# Side-chain substitutions in a minibinder against sulfiredoxin

The target is sulfiredoxin.

Target sequence: MANKKTEDTSTSIHSGHIQDVHTMPMKYLIRPFPSELDQNKVKSLMETLEDKELESSVPPIDVLWIKGREGGDYFYSFGGCHRYEAHKVLSRENIKVKLVRGNQEMLRTYLGASTPNLK

Starting binder sequence: MKLRMALINFEGKEYLFVVYIDKNGEERIVLIDMDRPNEAIELYEDFTEKDIKKIVEIAKKEKGGEVVEYDLD

The predicted pose of the binder on its target:
Amino acid sequence: MANKKTEDTSTSIHSGHIQDVHTMPMKYLIRPFPSELDQNKVKSLMETLEDKELESSVPPIDVLWIKGREGGDYFYSFGGCHRYEAHKVLSRENIKVKLVRGNQEMLRTYLGASTPNLK
Amino acid sequence: MKLRMALINFEGKEYLFVVYIDKNGEERIVLIDMDRPNEAIELYEDFTEKDIKKIVEIAKKEKGGEVVEYDLD
Repeated sequence: MANKKTEDTSTSIHSGHIQDVHTMPMKYLIRPFPSELDQNKVKSLMETLEDKELESSVPPIDVLWIKGREGGDYFYSFGGCHRYEAHKVLSRENIKVKLVRGNQEMLRTYLGASTPNLK
Repeated sequence: MKLRMALINFEGKEYLFVVYIDKNGEERIVLIDMDRPNEAIELYEDFTEKDIKKIVEIAKKEKGGEVVEYDLD
């Protein structure tokens, strides 16, 4: 379950407010597609994540948040494979995400006819 | 640069759902509020203002309801 805090005064470099950044447990992320990883990029991100002065420079990954028809929460991640892998290798419990609220129609742009009927 | 775009109605508001591969090779998801398209500030990291205006105009013209693919050169 994502920790939902309102960050109306966030330190985002964007003056817009169309994104909503949270920290969430990695175990809730659904990644339906295999990743093509550059291990040098993964190692570089791991080094950045372990540096207290640079960790905050790692951008949140994009996550499509879909509410199912019976109220379930589903968090789909399609990009950010190197950041995801770096967190996984470092055994991080949580990851910074940009939650993009979505629906079945948006999910279908990724999964096509294979889009599940989410509960 | 190739984009996938779809006009989506979410909670009574029209959004443009944009998916693209950014300069770092990462797939990005952005929602553009069609009532306030100039507030899509995170796109400025990867697109010029001219490109963003073009994207919005294409979306308004192509309103087929499904995914539109577009190649920004």

All structures and outcomes described here come from computation, and none rests on a measured affinity.

## 1. Binder positions 10, 43 and 67

The starting binder is the first template. It receives aspartate in place of Phe10, glutamate in place of Leu43 and isoleucine in place of Val67. Phe10 lies against target Arg101 and Val67 against target Thr109, while Leu43 has no lasting contact.

Modeling suggests that the binder loses much of its affinity, and no reliable complex emerges. Trading an aromatic face for a small carboxylate is a plausible cause, though the substitutions cannot be separated.

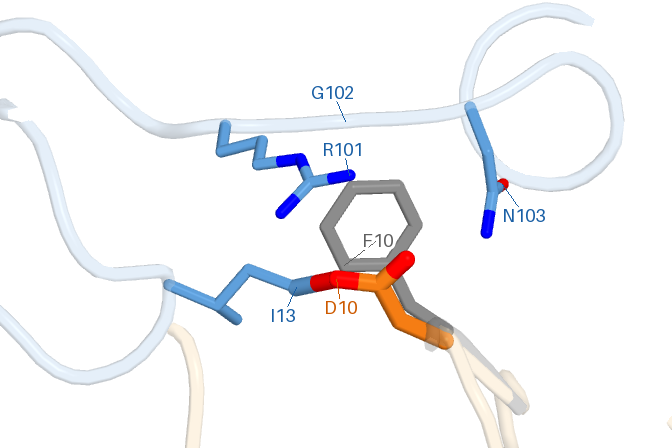
Aspartate in place of Phe10 near target Arg101, Gly102 and Asn103, with the old side chain gray, the new one orange and target residues blue. In every panel, a dashed line is a polar contact in that particular model; the discussion ignores those that don't recur across predictions.

## 2. Binder positions 11, 27, 28 and 41

Lysine goes in place of both Glu11 and Ile41, glutamine in place of Glu27 and methionine in place of Arg28. Both glutamates only graze the target. Arg28 forms a salt bridge with target Asp62, and Ile41 meets target His14.

Predicted binding is sharply reduced, with no dependable placement of the binder. Methionine cannot keep the salt bridge, and Lys11 may be repelled by target Arg101.

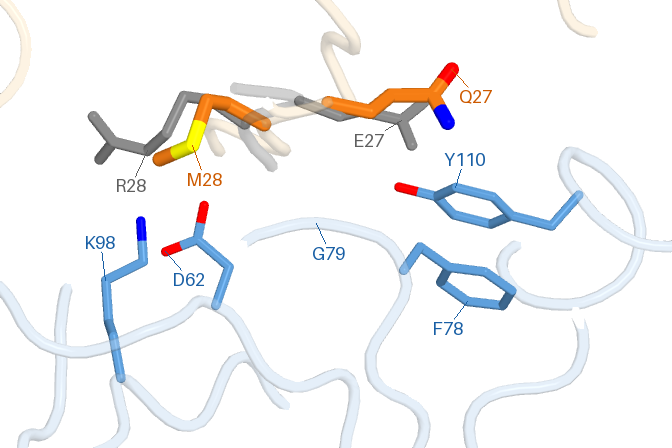
Gln27 and Met28, overlaid on the template's pose, with target Asp62, Phe78, Lys98 and Tyr110.

## 3. Binder positions 19, 27 and 29

This variant has isoleucine in place of Val19, serine in place of Glu27 and histidine in place of Ile29. Val19, on the second strand, touches target Tyr110. On the third, Glu27 is marginal, while Ile29 contacts target Asp62, Val100 and Tyr110 and makes backbone hydrogen bonds to target Asp62 and Lys98.

The combination is predicted to be strongly affinity-enhancing and becomes the template. His29 loses the bond to target Lys98 but adds contact with target Val63 and Leu64 and a hydrogen bond to target Tyr110. Ile19 extends to target Thr109, and Ser27 stays marginal. A ring that both fills space and hydrogen-bonds probably suits this partly polar surface, although Ile19 may share the credit.

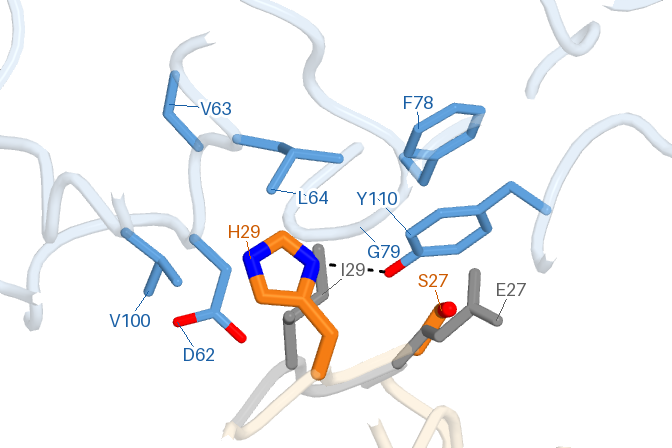
His29 and Ser27 with target Asp62, Val63, Leu64, Val100 and Tyr110.

## 4. Binder positions 17, 26, 36 and 41

Leucine goes in place of both Phe17 and Glu26, glutamate in place of Arg36 and valine in place of Ile41. Phe17 covers target Leu64, Met106, Thr109 and Tyr110. Glu26 pairs with target Arg83, Arg36 touches target His14, and Ile41 is now disengaged.

The computed outcome is a large loss of binding, without a credible complex. Leucine probably covers the hydrophobic patch less fully than phenylalanine, and at position 26 it cannot form a salt bridge.

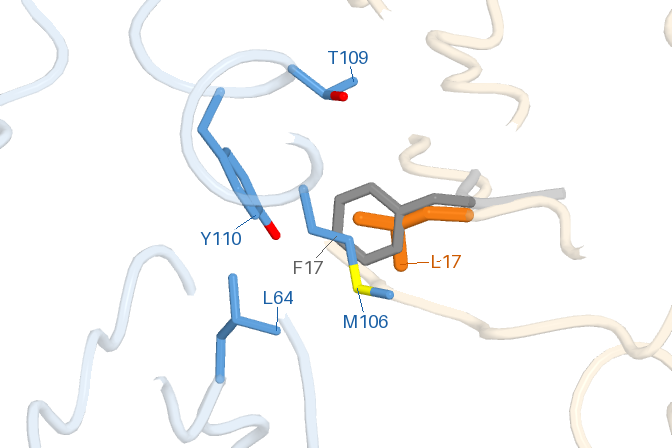
Leu17, overlaid on the template's pose, with target Leu64, Met106, Thr109 and Tyr110.

## 5. Binder positions 6, 11, 26 and 67

The binder takes valine in place of Ala6, aspartate in place of Glu11, tyrosine in place of Glu26 and leucine in place of Val67. Ala6 skims target Thr109, which Val67 also contacts. Glu11 and Glu26 form salt bridges with target Arg101 and Arg83, respectively.

The modeled association is far weaker than in the template, and the binder's position is uncertain. Both ion pairs may suffer, since tyrosine is uncharged and aspartate has a shorter reach.

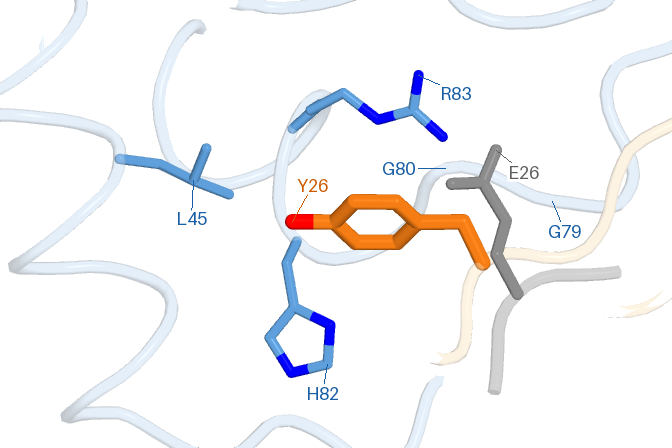
Tyrosine in place of Glu26 near target Gly80, His82 and Arg83.

## 6. Binder positions 8, 42, 43 and 69

Threonine goes in place of Ile8, lysine in place of Glu42, glutamate in place of Leu43 and aspartate in place of Glu69. Ile8, on the first strand, rests against target Glu105 and Met106. On the helix, Glu42 hydrogen-bonds to target Gln19. Leu43 and Glu69 make no persistent contact.

According to the structural model, binding increases, and this variant becomes the template. Thr8 keeps touching target Met106 while hydrogen-bonding to target Asn103 and Glu105. Glu43 forms a salt bridge with target Lys98, whereas Lys42 and Asp69 stay clear. The new polar pairings probably outweigh the lost bond to target Gln19. Glu43 now looks an unlikely sole cause of the loss in variant 1.

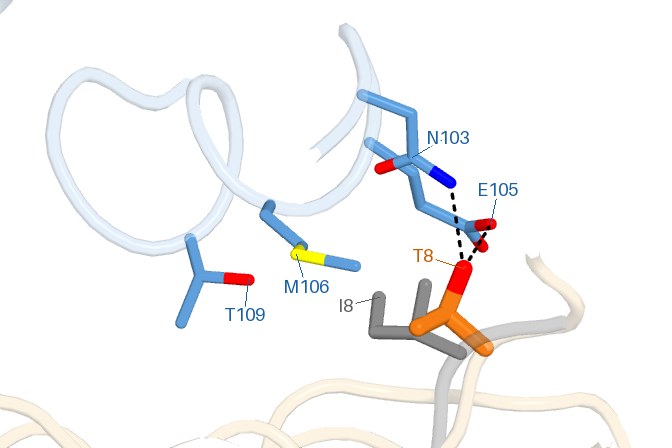
Threonine in place of Ile8 with target Asn103, Glu105 and Met106.

## 7. Binder positions 10, 17, 29 and 31

This variant carries glutamine in place of Phe10, serine in place of Phe17, arginine in place of His29 and tyrosine in place of Leu31. Both phenylalanines and Leu31 touch target Met106, while His29 and Leu31 share target Val100.

Modeling suggests a steep fall in affinity and yields no trustworthy complex. Making so much of the central contact polar probably removes hydrophobic burial, but no single substitution can be blamed.

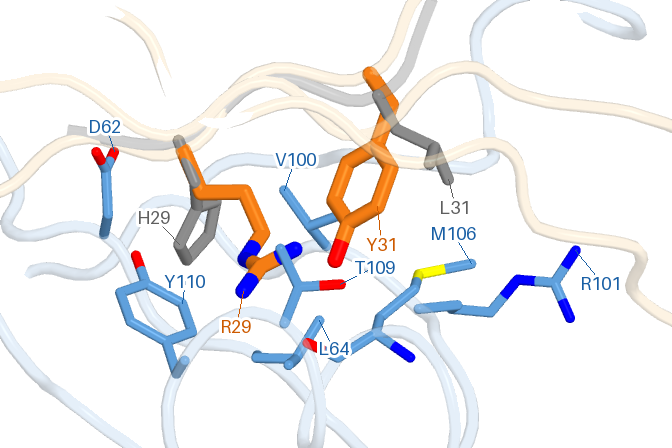
Arg29 and Tyr31, overlaid on the template's pose, with target Asp62, Val100, Met106 and Tyr110.

## 8. Binder positions 19, 28 and 29

Serine goes in place of Ile19, asparagine in place of Arg28 and isoleucine in place of His29. Ile19 lies against target Thr109 and Tyr110, Arg28 pairs with target Asp62, and His29 hydrogen-bonds to target Tyr110.

Predicted binding is greatly reduced, with no settled arrangement. Ile29 allows docking in the starting binder, so the collapse likely also involves the smaller, polar Ser19 or the uncharged Asn28.

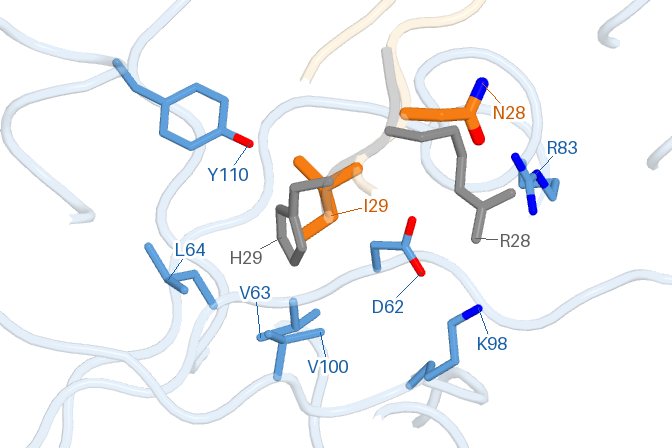
Ile29 and Asn28 with target Asp62, Lys98, Val100 and Tyr110.

## 9. Binder positions 10, 19 and 44

The substitutions are leucine in place of Phe10, serine in place of Ile19 and phenylalanine in place of Tyr44. Phe10 spans target Ile18, Arg101, Gly102, Asn103 and Met106. Ile19 meets target Thr109 and Tyr110, and Tyr44 hydrogen-bonds to target Gln19.

The set is predicted to be strongly affinity-reducing, leaving the complex unresolved. Leucine may not reproduce the flat face of Phe10, but Ser19, shared with variant 8, is equally suspect.

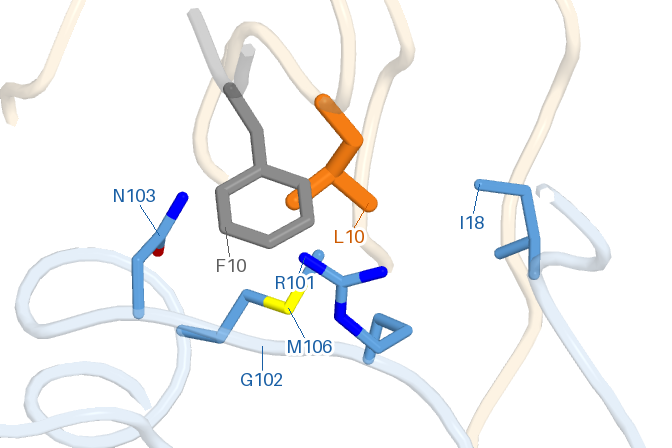
Leucine in place of Phe10 with target Ile18, Arg101, Asn103 and Met106.

## 10. Binder positions 8, 11, 28 and 36

Lysine goes in place of Thr8, tryptophan in place of Glu11, tyrosine in place of Arg28 and serine in place of Arg36. Thr8 hydrogen-bonds to target Asn103 and Glu105. Glu11 pairs with target Arg101 and Arg28 with target Asp62, while Arg36 is now free.

The computed outcome is a severe loss of binding, with no convincing docking. The aromatic replacements cannot form those salt bridges, and lysine may be too long for position 8.

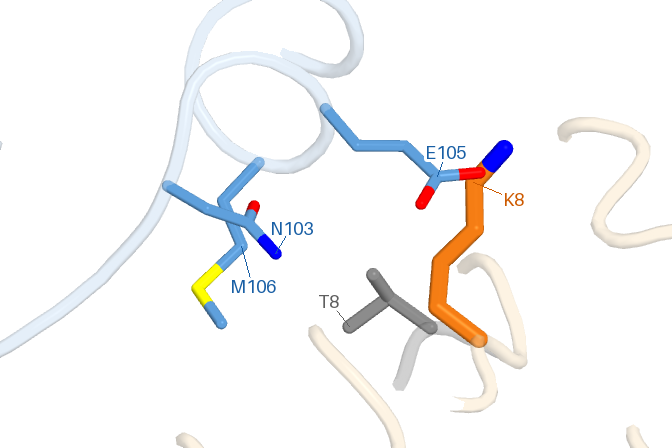
Lys8, overlaid on the template's pose, with target Asn103, Glu105 and Met106.

## 11. Binder positions 9 and 19

The binder receives leucine in place of Asn9, whose backbone hydrogen-bonds to target Asn103, and tryptophan in place of Ile19, which abuts target Thr109 and Tyr110.

The predicted association is much weaker than in the template, and no orientation is well supported. A backbone bond need not depend on its side chain, so crowding by the bulky indole is the likelier, though unproven, explanation.

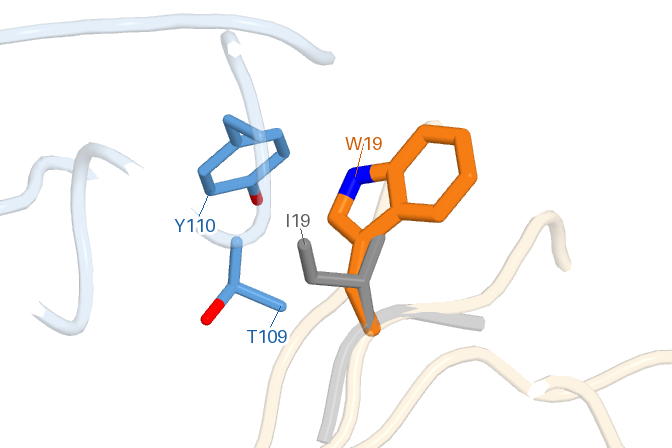
Trp19, overlaid on the template's pose, with target Thr109 and Tyr110.

## 12. Binder positions 4, 7 and 44

Alanine goes in place of Arg4, valine in place of Leu7 and phenylalanine in place of Tyr44. Arg4 leans on target Thr109, Leu7 brushes target Glu105, and Tyr44 hydrogen-bonds to target Gln19.

According to the structural model, binding decreases markedly, although a complex still forms. None of the new residues holds a contact. Binder Leu31 gains a backbone bond to target Gln19, but binder Asn9 and Phe10 lose touch with target Asn103. The shorter side chains and missing hydroxyl probably loosen the interface's margins.

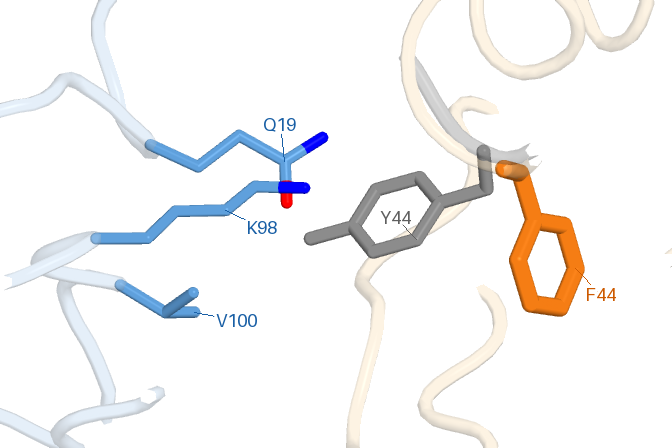
Phenylalanine in place of Tyr44 with target Gln19, Lys98 and Val100.

## 13. Binder positions 6 and 67

This variant has asparagine in place of Ala6, which only skims target Thr109, and isoleucine in place of Val67, a loop residue now out of contact.

Modeling suggests that the binder gains affinity, and the variant becomes the template. Asn6 hydrogen-bonds to target Glu105, including its backbone, and to target Thr109, while Ile67 reaches target Arg108. Binder Thr8 gives up its hydrogen bonds. An amide, being both donor and acceptor, seems well matched to this polar helix face, though Ile67 may also contribute.

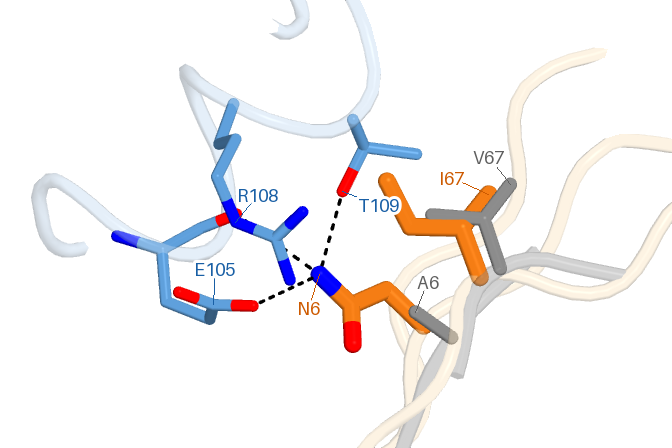
Asn6 and Ile67 with target Glu105, Arg108 and Thr109.

## 14. Binder positions 30, 41 and 62

Methionine goes in place of both Val30 and the binder's Glu62, and valine in place of Ile41. None of the old residues maintains a target contact.

Predicted binding improves, and the template is updated. The new residues do not engage the target either, and binder Glu43 loses its salt bridge to target Lys98. The contacts do not explain this gain.

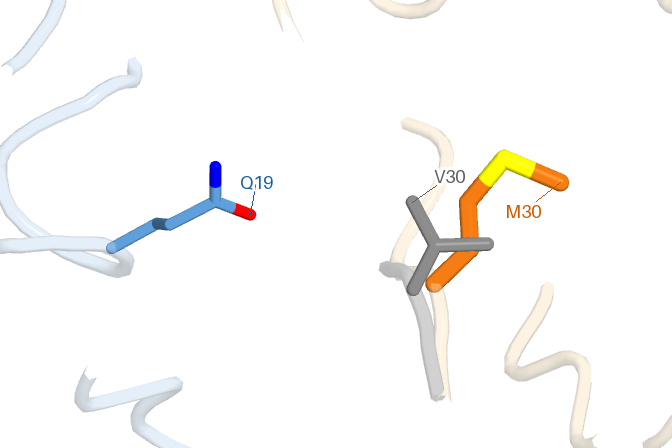
Methionine in place of Val30, shown with target Gln19.

## 15. Binder positions 29, 33, 43 and 44

Tyrosine goes in place of His29, aspartate in place of Glu43, and glutamate in place of both Asp33 and Tyr44. His29 hydrogen-bonds to target Asp62 and Tyr110, Glu43 and Tyr44 bond to target Gln19, and Asp33 is unengaged.

The combination is predicted to be strongly affinity-reducing. The binder moves, and Tyr29 touches only target Asp62 and Val100, without hydrogen bonds. The new acidic residues find no partners. The larger ring may fit poorly, with the release of target Gln19 adding to the cost.

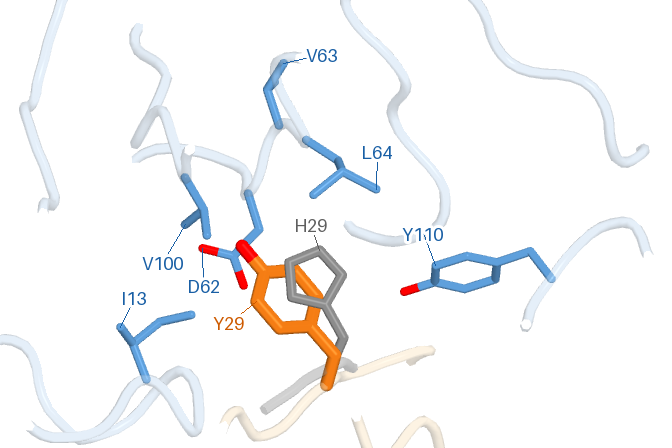
Tyrosine in place of His29 with target Asp62, Val63, Leu64, Val100 and Tyr110.

## 16. Binder positions 28 and 31

Threonine goes in place of Arg28, the partner of target Asp62, and glycine in place of Leu31, which contacts target Ile18, Val100 and Met106.

The computed outcome is a loss of binding. Thr28 only grazes the target, Gly31 disengages, and the binder settles differently, with its His29 losing the backbone bond to target Asp62. Both original side chains probably help seat the third strand.

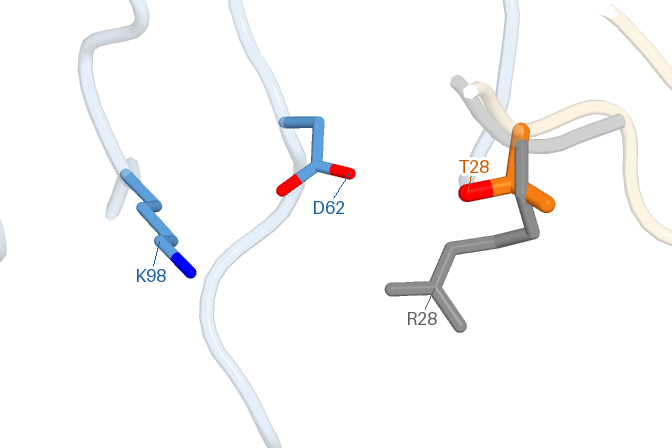
Threonine in place of Arg28 with target Asp62 and Lys98.

## What sulfiredoxin wants from a binder

The best design is variant 14, which combines the substitutions of variants 3, 6, 13 and 14. Its interface is confidently modeled, and its predicted binding far exceeds that of the starting binder.

Final binder sequence: MKLRMNLTNFEGKEYLFVIYIDKNGESRHMLIDMDRPNEAVKEYEDFTEKDIKKIVEIAKKMKGGEIVDYDLD

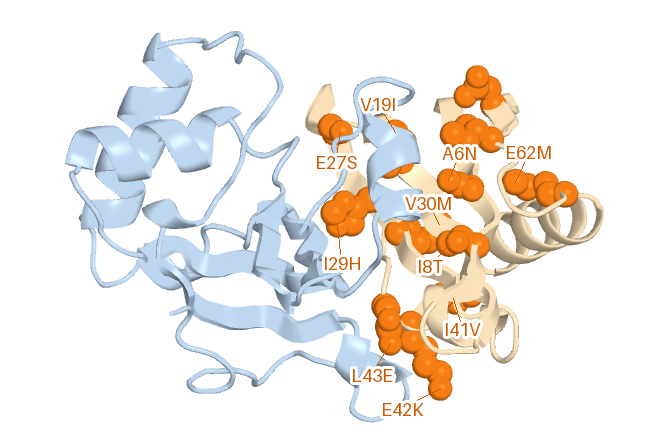
The final complex, with the target pale blue, the binder pale orange and side chains that differ from the start as orange spheres.

The predictions favor a hydrophobic center on the binder's strands: phenylalanine at 10 and 17 and medium aliphatic side chains at 19 and 31, together covering target Leu64, Val100, Met106, Thr109 and Tyr110. At binder position 29 they favor histidine, which combines close packing with a hydrogen bond to target Tyr110.

Around this center, they favor complementary polar groups. Binder Glu11, Glu26 and Arg28 pair with target Arg101, Arg83 and Asp62, respectively. Binder Asn6 bonds to target Glu105 and Thr109, and binder Glu43 and Tyr44 to target Gln19. Binder Arg4, Thr8 and Ile67 add contact along the target helix bearing Glu105 and Thr109.

Because the substitutions come in groups, these preferences remain inferences. The predictions argue against shrinking the central hydrophobic residues or making them polar, placing larger rings at 19 or 29, stripping the hydroxyl from Tyr44, and removing the charges at 11, 26 and 28.